The target was the YHS domain-containing protein from Bosea.

Target sequence: MQPSSISGVALHGYDPVAYQVERRAVAGNPAYEIVHNGAVWRFVSAANREAFRDAPDVYEPAFAGFDASAVAQGRAVDIDPSQFAIVGSRLFLFRTQENRRRFVENTALMTMADTLWSDVSRSIAR

Starting binder sequence: MKIYSDKEILELFKEKMKYLFLFIGALTKRVERYKNSKDPEDRENYESAKKFLELLEKKREEKYKKFVKEVRAKQ

Modelled complex:
Amino acid sequence: MQPSSISGVALHGYDPVAYQVERRAVAGNPAYEIVHNGAVWRFVSAANREAFRDAPDVYEPAFAGFDASAVAQGRAVDIDPSQFAIVGSRLFLFRTQENRRRFVENTALMTMADTLWSDVSRSIAR
Amino acid sequence: MKIYSDKEILELFKEKMKYLFLFIGALTKRVERYKNSKDPEDRENYESAKKFLELLEKKREEKYKKFVKEVRAKQ
């Protein structure tokens, strides 16, 4: 499954490692890129790129980077990279602040999104 | 062909995966910095960082076991 992206660049070019390490949405630099699962991922540093190369599954956003509240409704919706939440060890992204708030405040949405993701991902993969 | 001791295999692994080791070290320091804070934001950040550190440590162990098997299979 290719991640949510514009022009084949995952997370709109934002660094997936930085969300976890810095708790901030940080735009990556084209000088530090990797191709993973058919998309280009950008990073703020060589260190972040190599951390991702070492273990991409621990840094990748949930639901391939689609809006997690929308996945809970069976839909694949592109996101605003500044709208994110980390719950436990998982990175979630959202199109709007309202979708972020709903997801964080209603734990049933995470369970629903986990339940529906296989159907949502199948509907967009082919 | 060289037969590596367990210590030599560990050093090869540390070099191959040096950024994973660096990130685990940095995250460990962050967890220690915030573990006793009463600030609600620090508490939330501590719990998430702690869970992420546990995930990274488990991943490192998995990769190490694979690396050892790969090295021994080539001897």

All structures and binding changes here were predicted by a computational model, and none was measured.

## Candidate 1

Binder phenylalanine 52, in helix 3, was mutated to tyrosine. The starting design had no reliable placement on the target, so its contacts were unknown. Predicted affinity fell. The placement stayed uncertain, leaving the cost of the added hydroxyl unexplained.

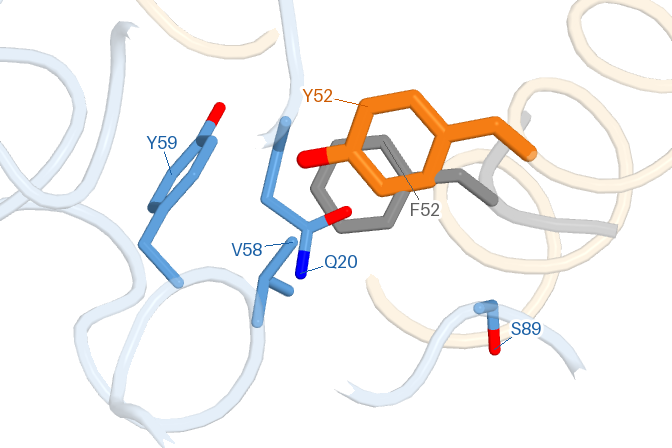
Phenylalanine 52 to tyrosine, with the old side chain in gray, the new one in orange, and target Gln20, Val58, Tyr59 and Ser89 in blue. The close-ups each come from a single predicted structure, whose polar contacts are dashed; the text follows the consensus of the predictions, so the two can differ.

## Candidate 2

Serine 48 to glutamate put a negative charge on helix 3 of the starting design, at a position with no established partners. The result was a poorer predicted binder, with no dependable pose to show why.

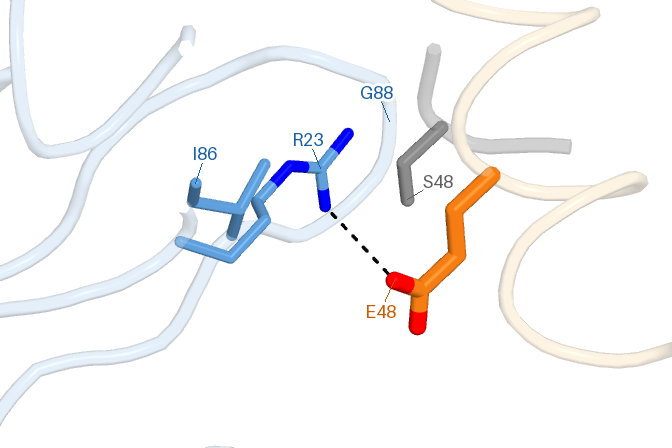
Serine 48 to glutamate, with target Arg23, Ile86 and Gly88.

## Candidate 3

Phenylalanine 52 to threonine exchanged the binder's aromatic ring for a small, branched polar group. This brought a predicted loss against the starting design. Less hydrophobic surface may have mattered, but the complex was too uncertain to tell.

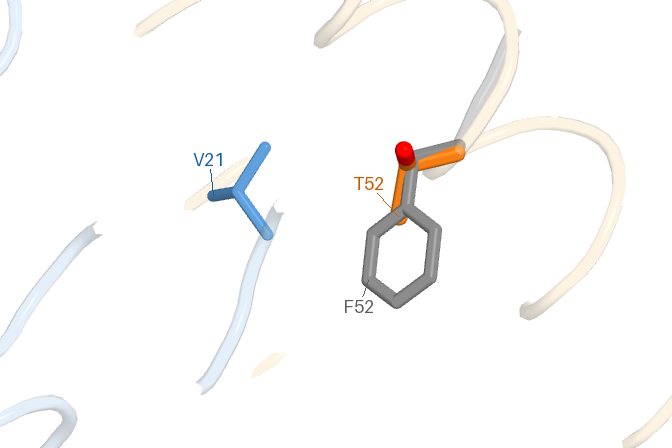
Phenylalanine 52 to threonine, with target Val21 and the old binder laid onto the new pose.

## Candidate 4

Also in binder helix 3, lysine 59 to isoleucine replaced a flexible, charged side chain with a branched hydrocarbon. Predicted affinity fell below that of the starting design. Neither residue could be assigned trustworthy contacts.

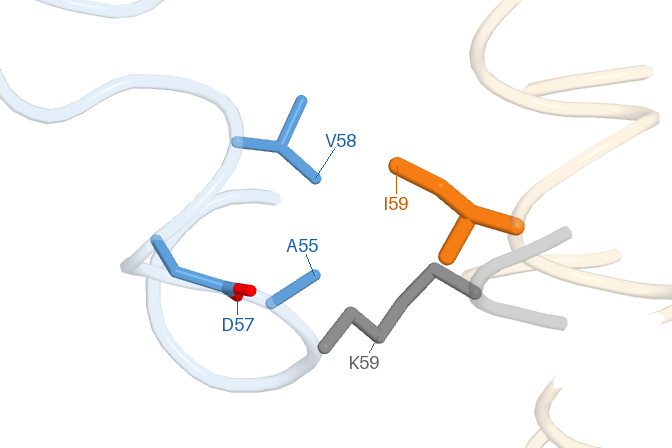
Lysine 59 to isoleucine, with target Ala55, Asp57 and Val58.

## Candidate 5

Serine 48 to histidine gave the binder a polar ring in place of a small hydroxyl group. Predicted affinity was about the same. The binding mode remained unsettled, and the starting design was still the running best.

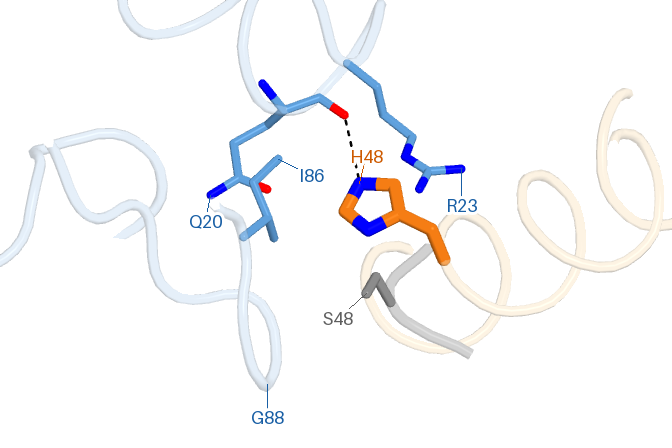
Serine 48 to histidine, with target Gln20, Arg23, Ile86 and Gly88.

## Candidate 6

In binder helix 2, phenylalanine 23 to tyrosine added a hydroxyl to a ring whose partners were unknown. Predicted affinity rose sharply, and this candidate became the running best, carrying Tyr23 forward.

The binder now had a well-defined pose. Tyr23 lay against target Val17, Val21, Ala47 and Ala51, and made hydrogen bonds to the backbone of Ala47 and Asn48 and to the Asn48 side chain. Phenylalanine can cover small hydrophobic residues too, but its ring cannot make those bonds. The hydroxyl probably fixed the ring on this helical patch and helped orient the whole binder.

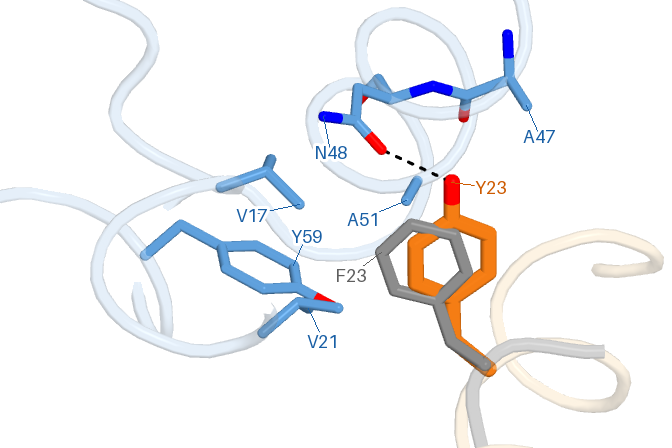
Phenylalanine 23 to tyrosine, with target Val17, Val21, Ala47, Asn48 and Ala51.

## Candidate 7

Lysine 51 to glutamate reversed the charge of a binder helix 3 residue that rested on Gly88, in a target loop. A large predicted loss followed. Glu51 still touched Gly88, and binder Ser48 gained a hydrogen bond to that glycine's backbone, so the contacts did not explain the result. A less favorable charge balance was one possibility.

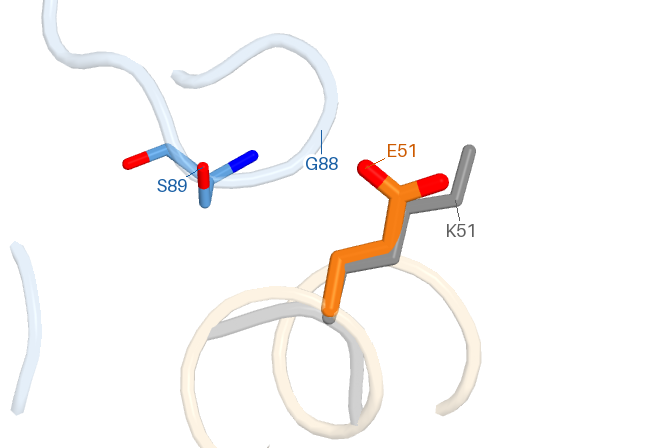
Lysine 51 to glutamate, with target Gly88 and Ser89.

## Candidate 8

In the running best, binder Ser48 was hydrogen-bonded to target Arg23. Mutating serine 48 to valine made a far poorer predicted binder, which could no longer be placed reliably. Valine's side chain cannot form hydrogen bonds, a plausible cause. Polarity alone seemed insufficient, though: in the starting design histidine had been tolerated here and glutamate had not.

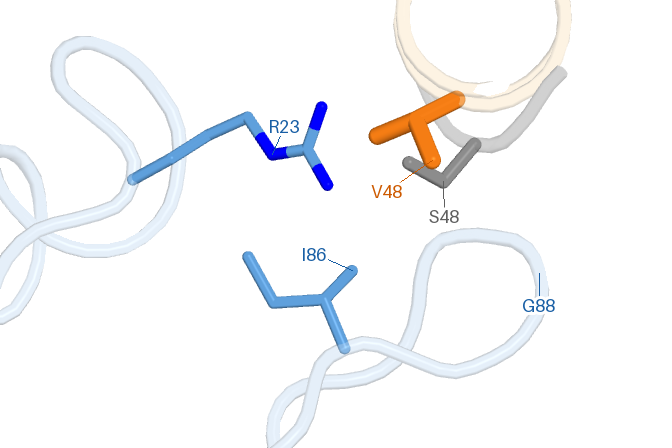
Serine 48 to valine, with target Arg23, Ile86 and Gly88.

## Candidate 9

Methionine 17 to phenylalanine altered a binder loop residue that leaned on target Asp54. Predicted affinity held roughly steady, and the mutation was not kept. Phe17 met the same aspartate, whose charged side chain presumably offered little extra to an aromatic ring.

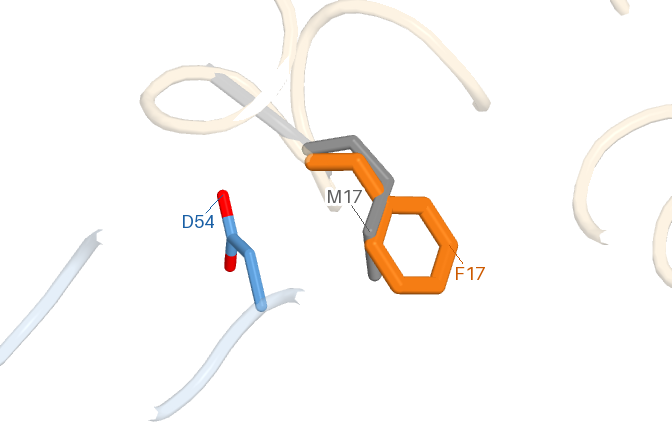
Methionine 17 to phenylalanine, with target Asp54.

## Candidate 10

Binder Leu55, in helix 3, sat against target Val58 and Ser89. With leucine 55 to tyrosine, predicted affinity fell steeply. No convincing pose remained, which suggested that the longer, rigid ring and its polar tip fitted poorly in the space leucine had occupied.

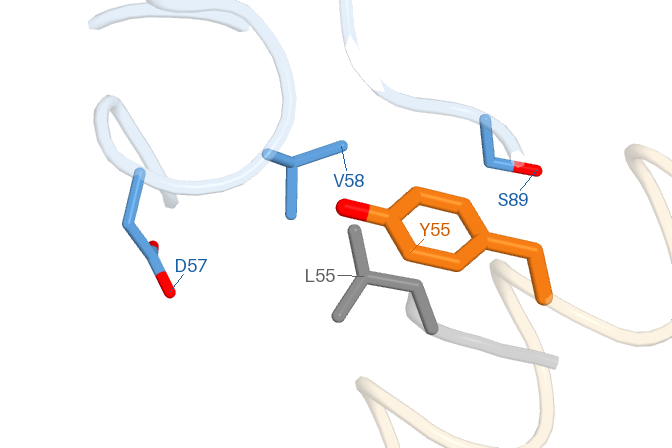
Leucine 55 to tyrosine, with target Asp57, Val58 and Ser89.

## Candidate 11

Tyrosine 23 to isoleucine replaced the binder side chain that covered target Val17, Val21, Ala47 and Ala51 and hydrogen-bonded to Ala47 and Asn48. The outcome was a predicted loss, so Tyr23 stayed.

Ile23 reached only Val21 and Ala51 and made no hydrogen bonds. Binder Tyr19 and Leu20 lost their backbone bonds to target Asp54, and Tyr19 came away from Ala51. Binder Arg30, Tyr34 and Lys59 gained packing against target Glu22, Arg23 and Ala55, respectively. The binder appeared to have shifted around the shorter side chain, without the new contacts making up for the old.

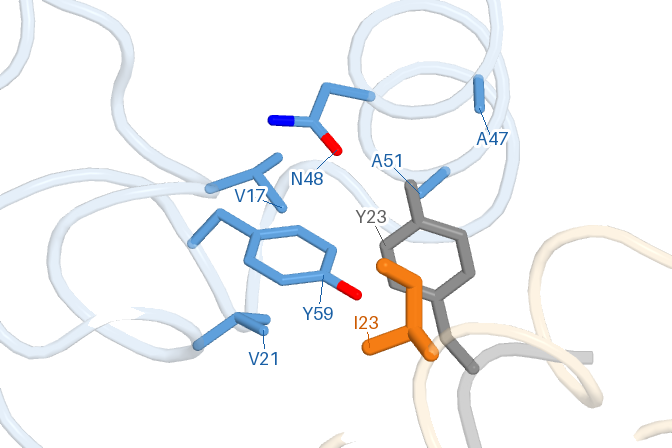
Tyrosine 23 to isoleucine, with target Val17, Val21, Ala47, Asn48 and Ala51.

## Candidate 12

Phenylalanine 52 to tryptophan enlarged a binder ring that, in the running best, nestled among target Gln20, Val58, Tyr59 and Ser89. This candidate was a much poorer predicted binder. Its placement became uncertain, perhaps because the site had too little room for an indole.

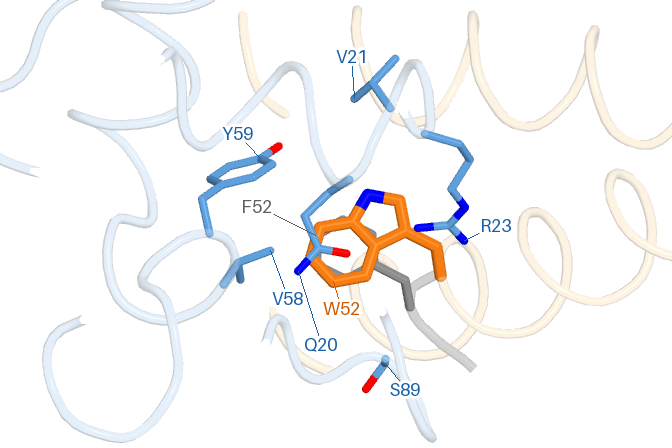
Phenylalanine 52 to tryptophan, with target Gln20, Val58, Tyr59 and Ser89.

## Candidate 13

Leucine 20 to alanine shortened a binder helix 2 residue whose backbone was hydrogen-bonded to target Asp54. The predicted loss was large. Ala20 only grazed Asp54, while binder Tyr23 lost its packing on target Ala47 and its bonds to the Ala47 and Asn48 backbone. Although Leu20 met the target through its main chain, its side chain may have held this stretch of helix in position.

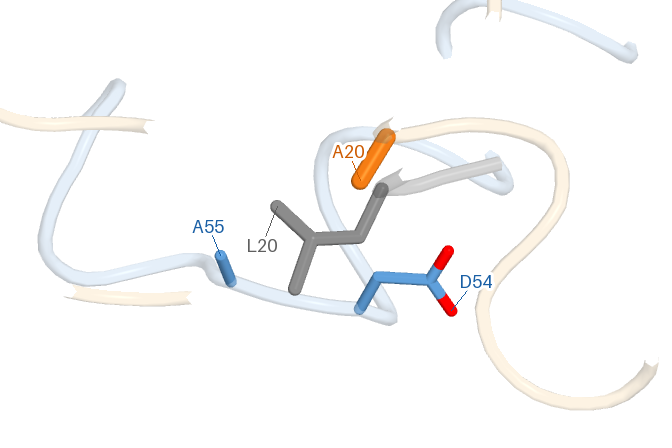
Leucine 20 to alanine, with target Asp54 and Ala55.

## Candidate 14

Leucine 56 to lysine introduced a charge where binder helix 3 touched target Val58. Predicted affinity fell a long way, and the complex lost its defined arrangement. Valine offers no partner for a charged amine, so lysine probably gave up hydrophobic contact for nothing in return.

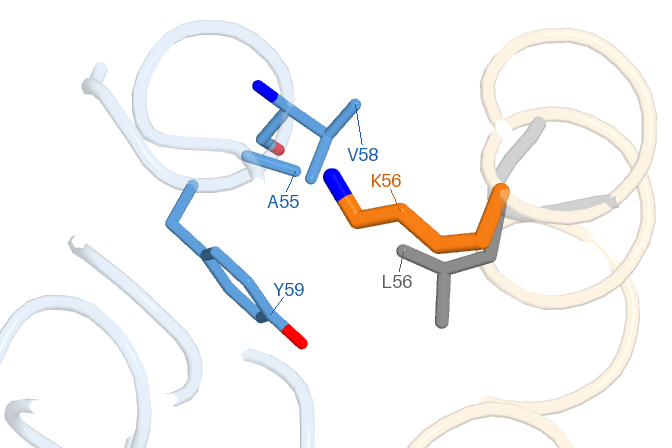
Leucine 56 to lysine, laid onto the earlier design's pose, with target Ala55, Val58 and Tyr59.

## Candidate 15

Phenylalanine 52 to asparagine substituted a small amide for the binder ring beside target Gln20, Val58, Tyr59 and Ser89. It produced a large predicted loss and left no credible pose. Together with tyrosine and threonine in the starting design and tryptophan in the running best, this pointed to a need for a nonpolar side chain of about phenylalanine's size.

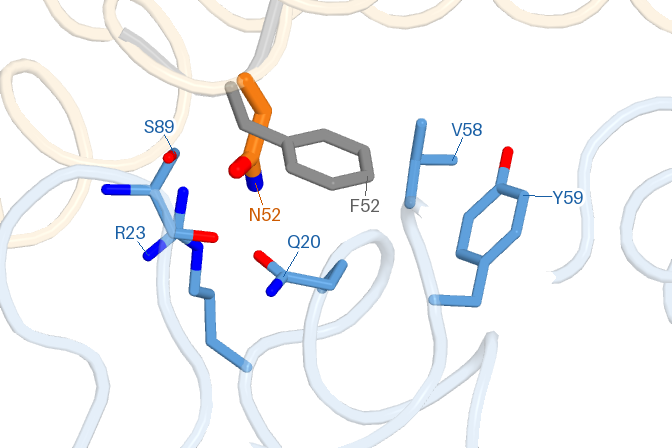
Phenylalanine 52 to asparagine, laid onto the earlier design's pose, with target Gln20, Val58, Tyr59 and Ser89.

## Candidate 16

Leucine 55 to methionine offered target Val58 and Ser89 an unbranched hydrophobic neighbor instead of a branched one. The candidate was a far poorer predicted binder. Met55 touched the same residues, so the contacts gave no explanation. Since tyrosine had also fared badly, leucine's compact shape may have mattered more than hydrophobicity alone.

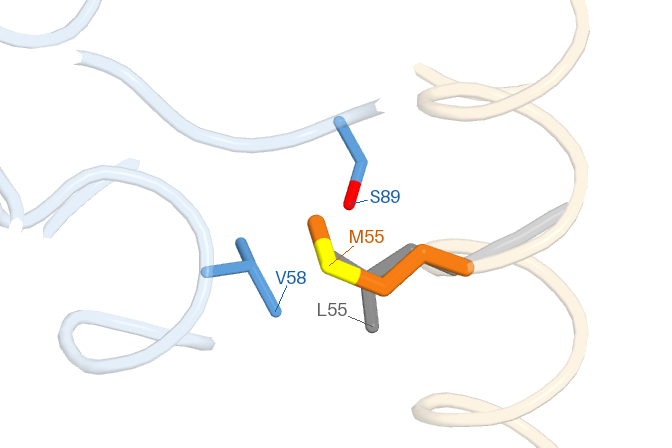
Leucine 55 to methionine, with target Val58 and Ser89.

## Candidate 17

Leucine 20 to arginine placed a long, positive side chain where the binder backbone bonded to target Asp54. Predicted affinity fell heavily, despite the opposite charge nearby, and the pose became unreliable. As with alanine, removing leucine may have deprived helix 2 of hydrophobic support.

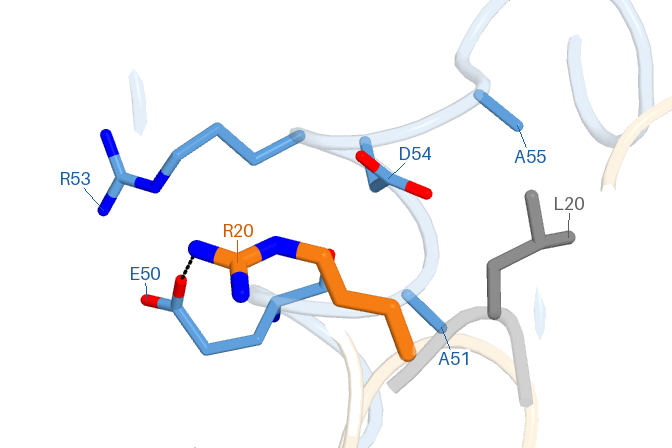
Leucine 20 to arginine, with target Glu50, Ala51, Arg53, Asp54 and Ala55.

## Candidate 18

In binder helix 1, lysine 16 to arginine preserved the charge of a residue in only marginal contact with target Asp54. There was no appreciable predicted gain or loss, and the running best kept lysine. Arg16 was just as peripheral, probably too far away for the exchange to matter.

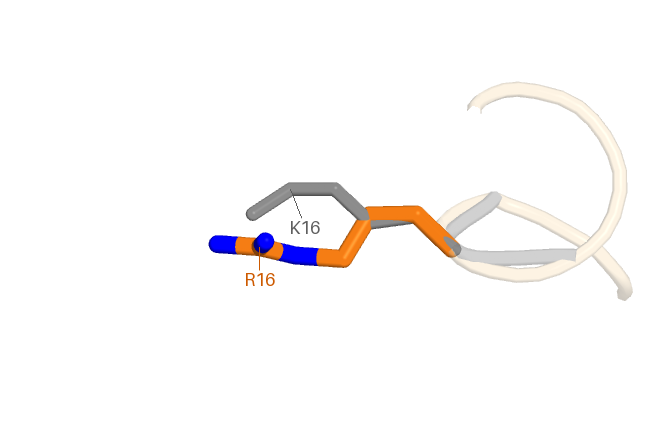
Lysine 16 to arginine, with no target residue near enough to be drawn.

## Candidate 19

Alanine 49 to tryptophan added a large ring to binder helix 3, where the methyl group had only brushed target Arg23. Predicted affinity rose, making this candidate the running best.

Trp49 lay against Arg23 and hydrogen-bonded to the backbone of target Val21. Arg23 also gained a hydrogen bond with binder Asn45 and packing from binder Ser48. An indole offers a broad face to arginine and an NH group to a backbone carbonyl, so it probably filled unused space and steadied Arg23 among its partners.

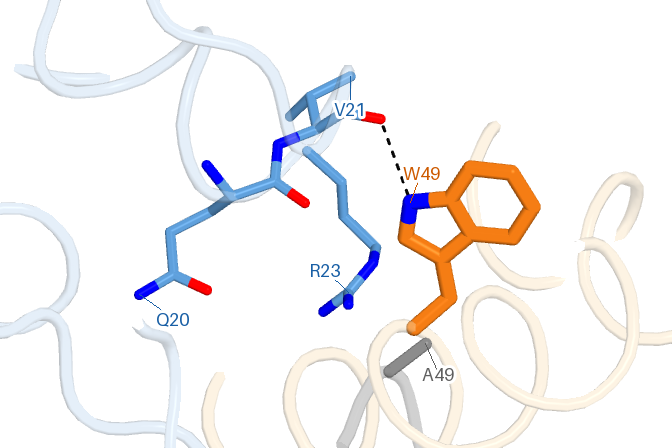
Alanine 49 to tryptophan, with target Gln20, Val21 and Arg23.

## The final design

Candidate 19 was the best overall, combining phenylalanine 23 to tyrosine with alanine 49 to tryptophan. It was a far better predicted binder than the starting design and had a confidently modelled interface.

Final binder sequence: MKIYSDKEILELFKEKMKYLFLYIGALTKRVERYKNSKDPEDRENYESWKKFLELLEKKREEKYKKFVKEVRAKQ

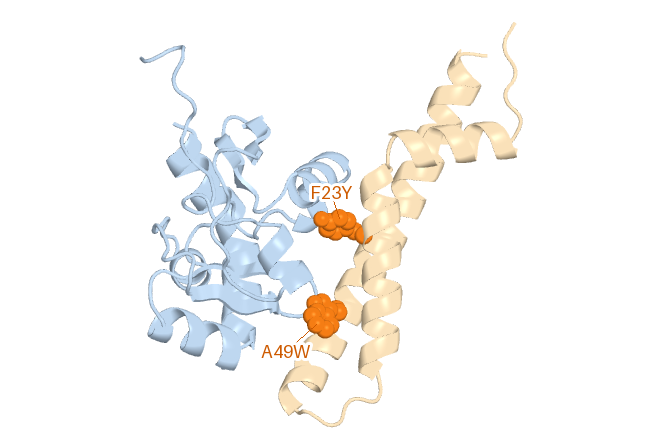
The whole final complex, with the target in pale blue, the binder in pale orange, and the side chains that differ from the start as orange spheres.

## What the predictions favored

Binder helices 2 and 3 carried most of the interface. On helix 2, the predictions favored tyrosine at position 23, combining a ring for target Val17, Val21, Ala47 and Ala51 with a hydroxyl for Asn48 and the adjoining backbone. They also favored leucine at binder position 20, where the main chain, along with that of Tyr19, bonded to target Asp54.

On helix 3, the preference was for closely fitted nonpolar side chains around target Val58: phenylalanine at 52 and leucine at 55 and 56. Target Arg23 was best served by tryptophan at binder position 49 beside a small hydrogen-bonding serine at 48. Lysine was preferred to glutamate at 51 and, in the starting design, to isoleucine at 59; in the final complex, Lys59 formed a salt bridge with target Asp57. Binder Arg30 and Lys63 added hydrogen bonds to the target backbone but were never varied, while the substitutions at 16 and 17 made little difference.

The predictions argued against resizing the binder's Phe52 or making it more polar, reshaping Leu55, charging position 56, and shortening or charging Leu20. They also disfavored glutamate at 48 or 51, and side chains unable to form hydrogen bonds at 23 or 48.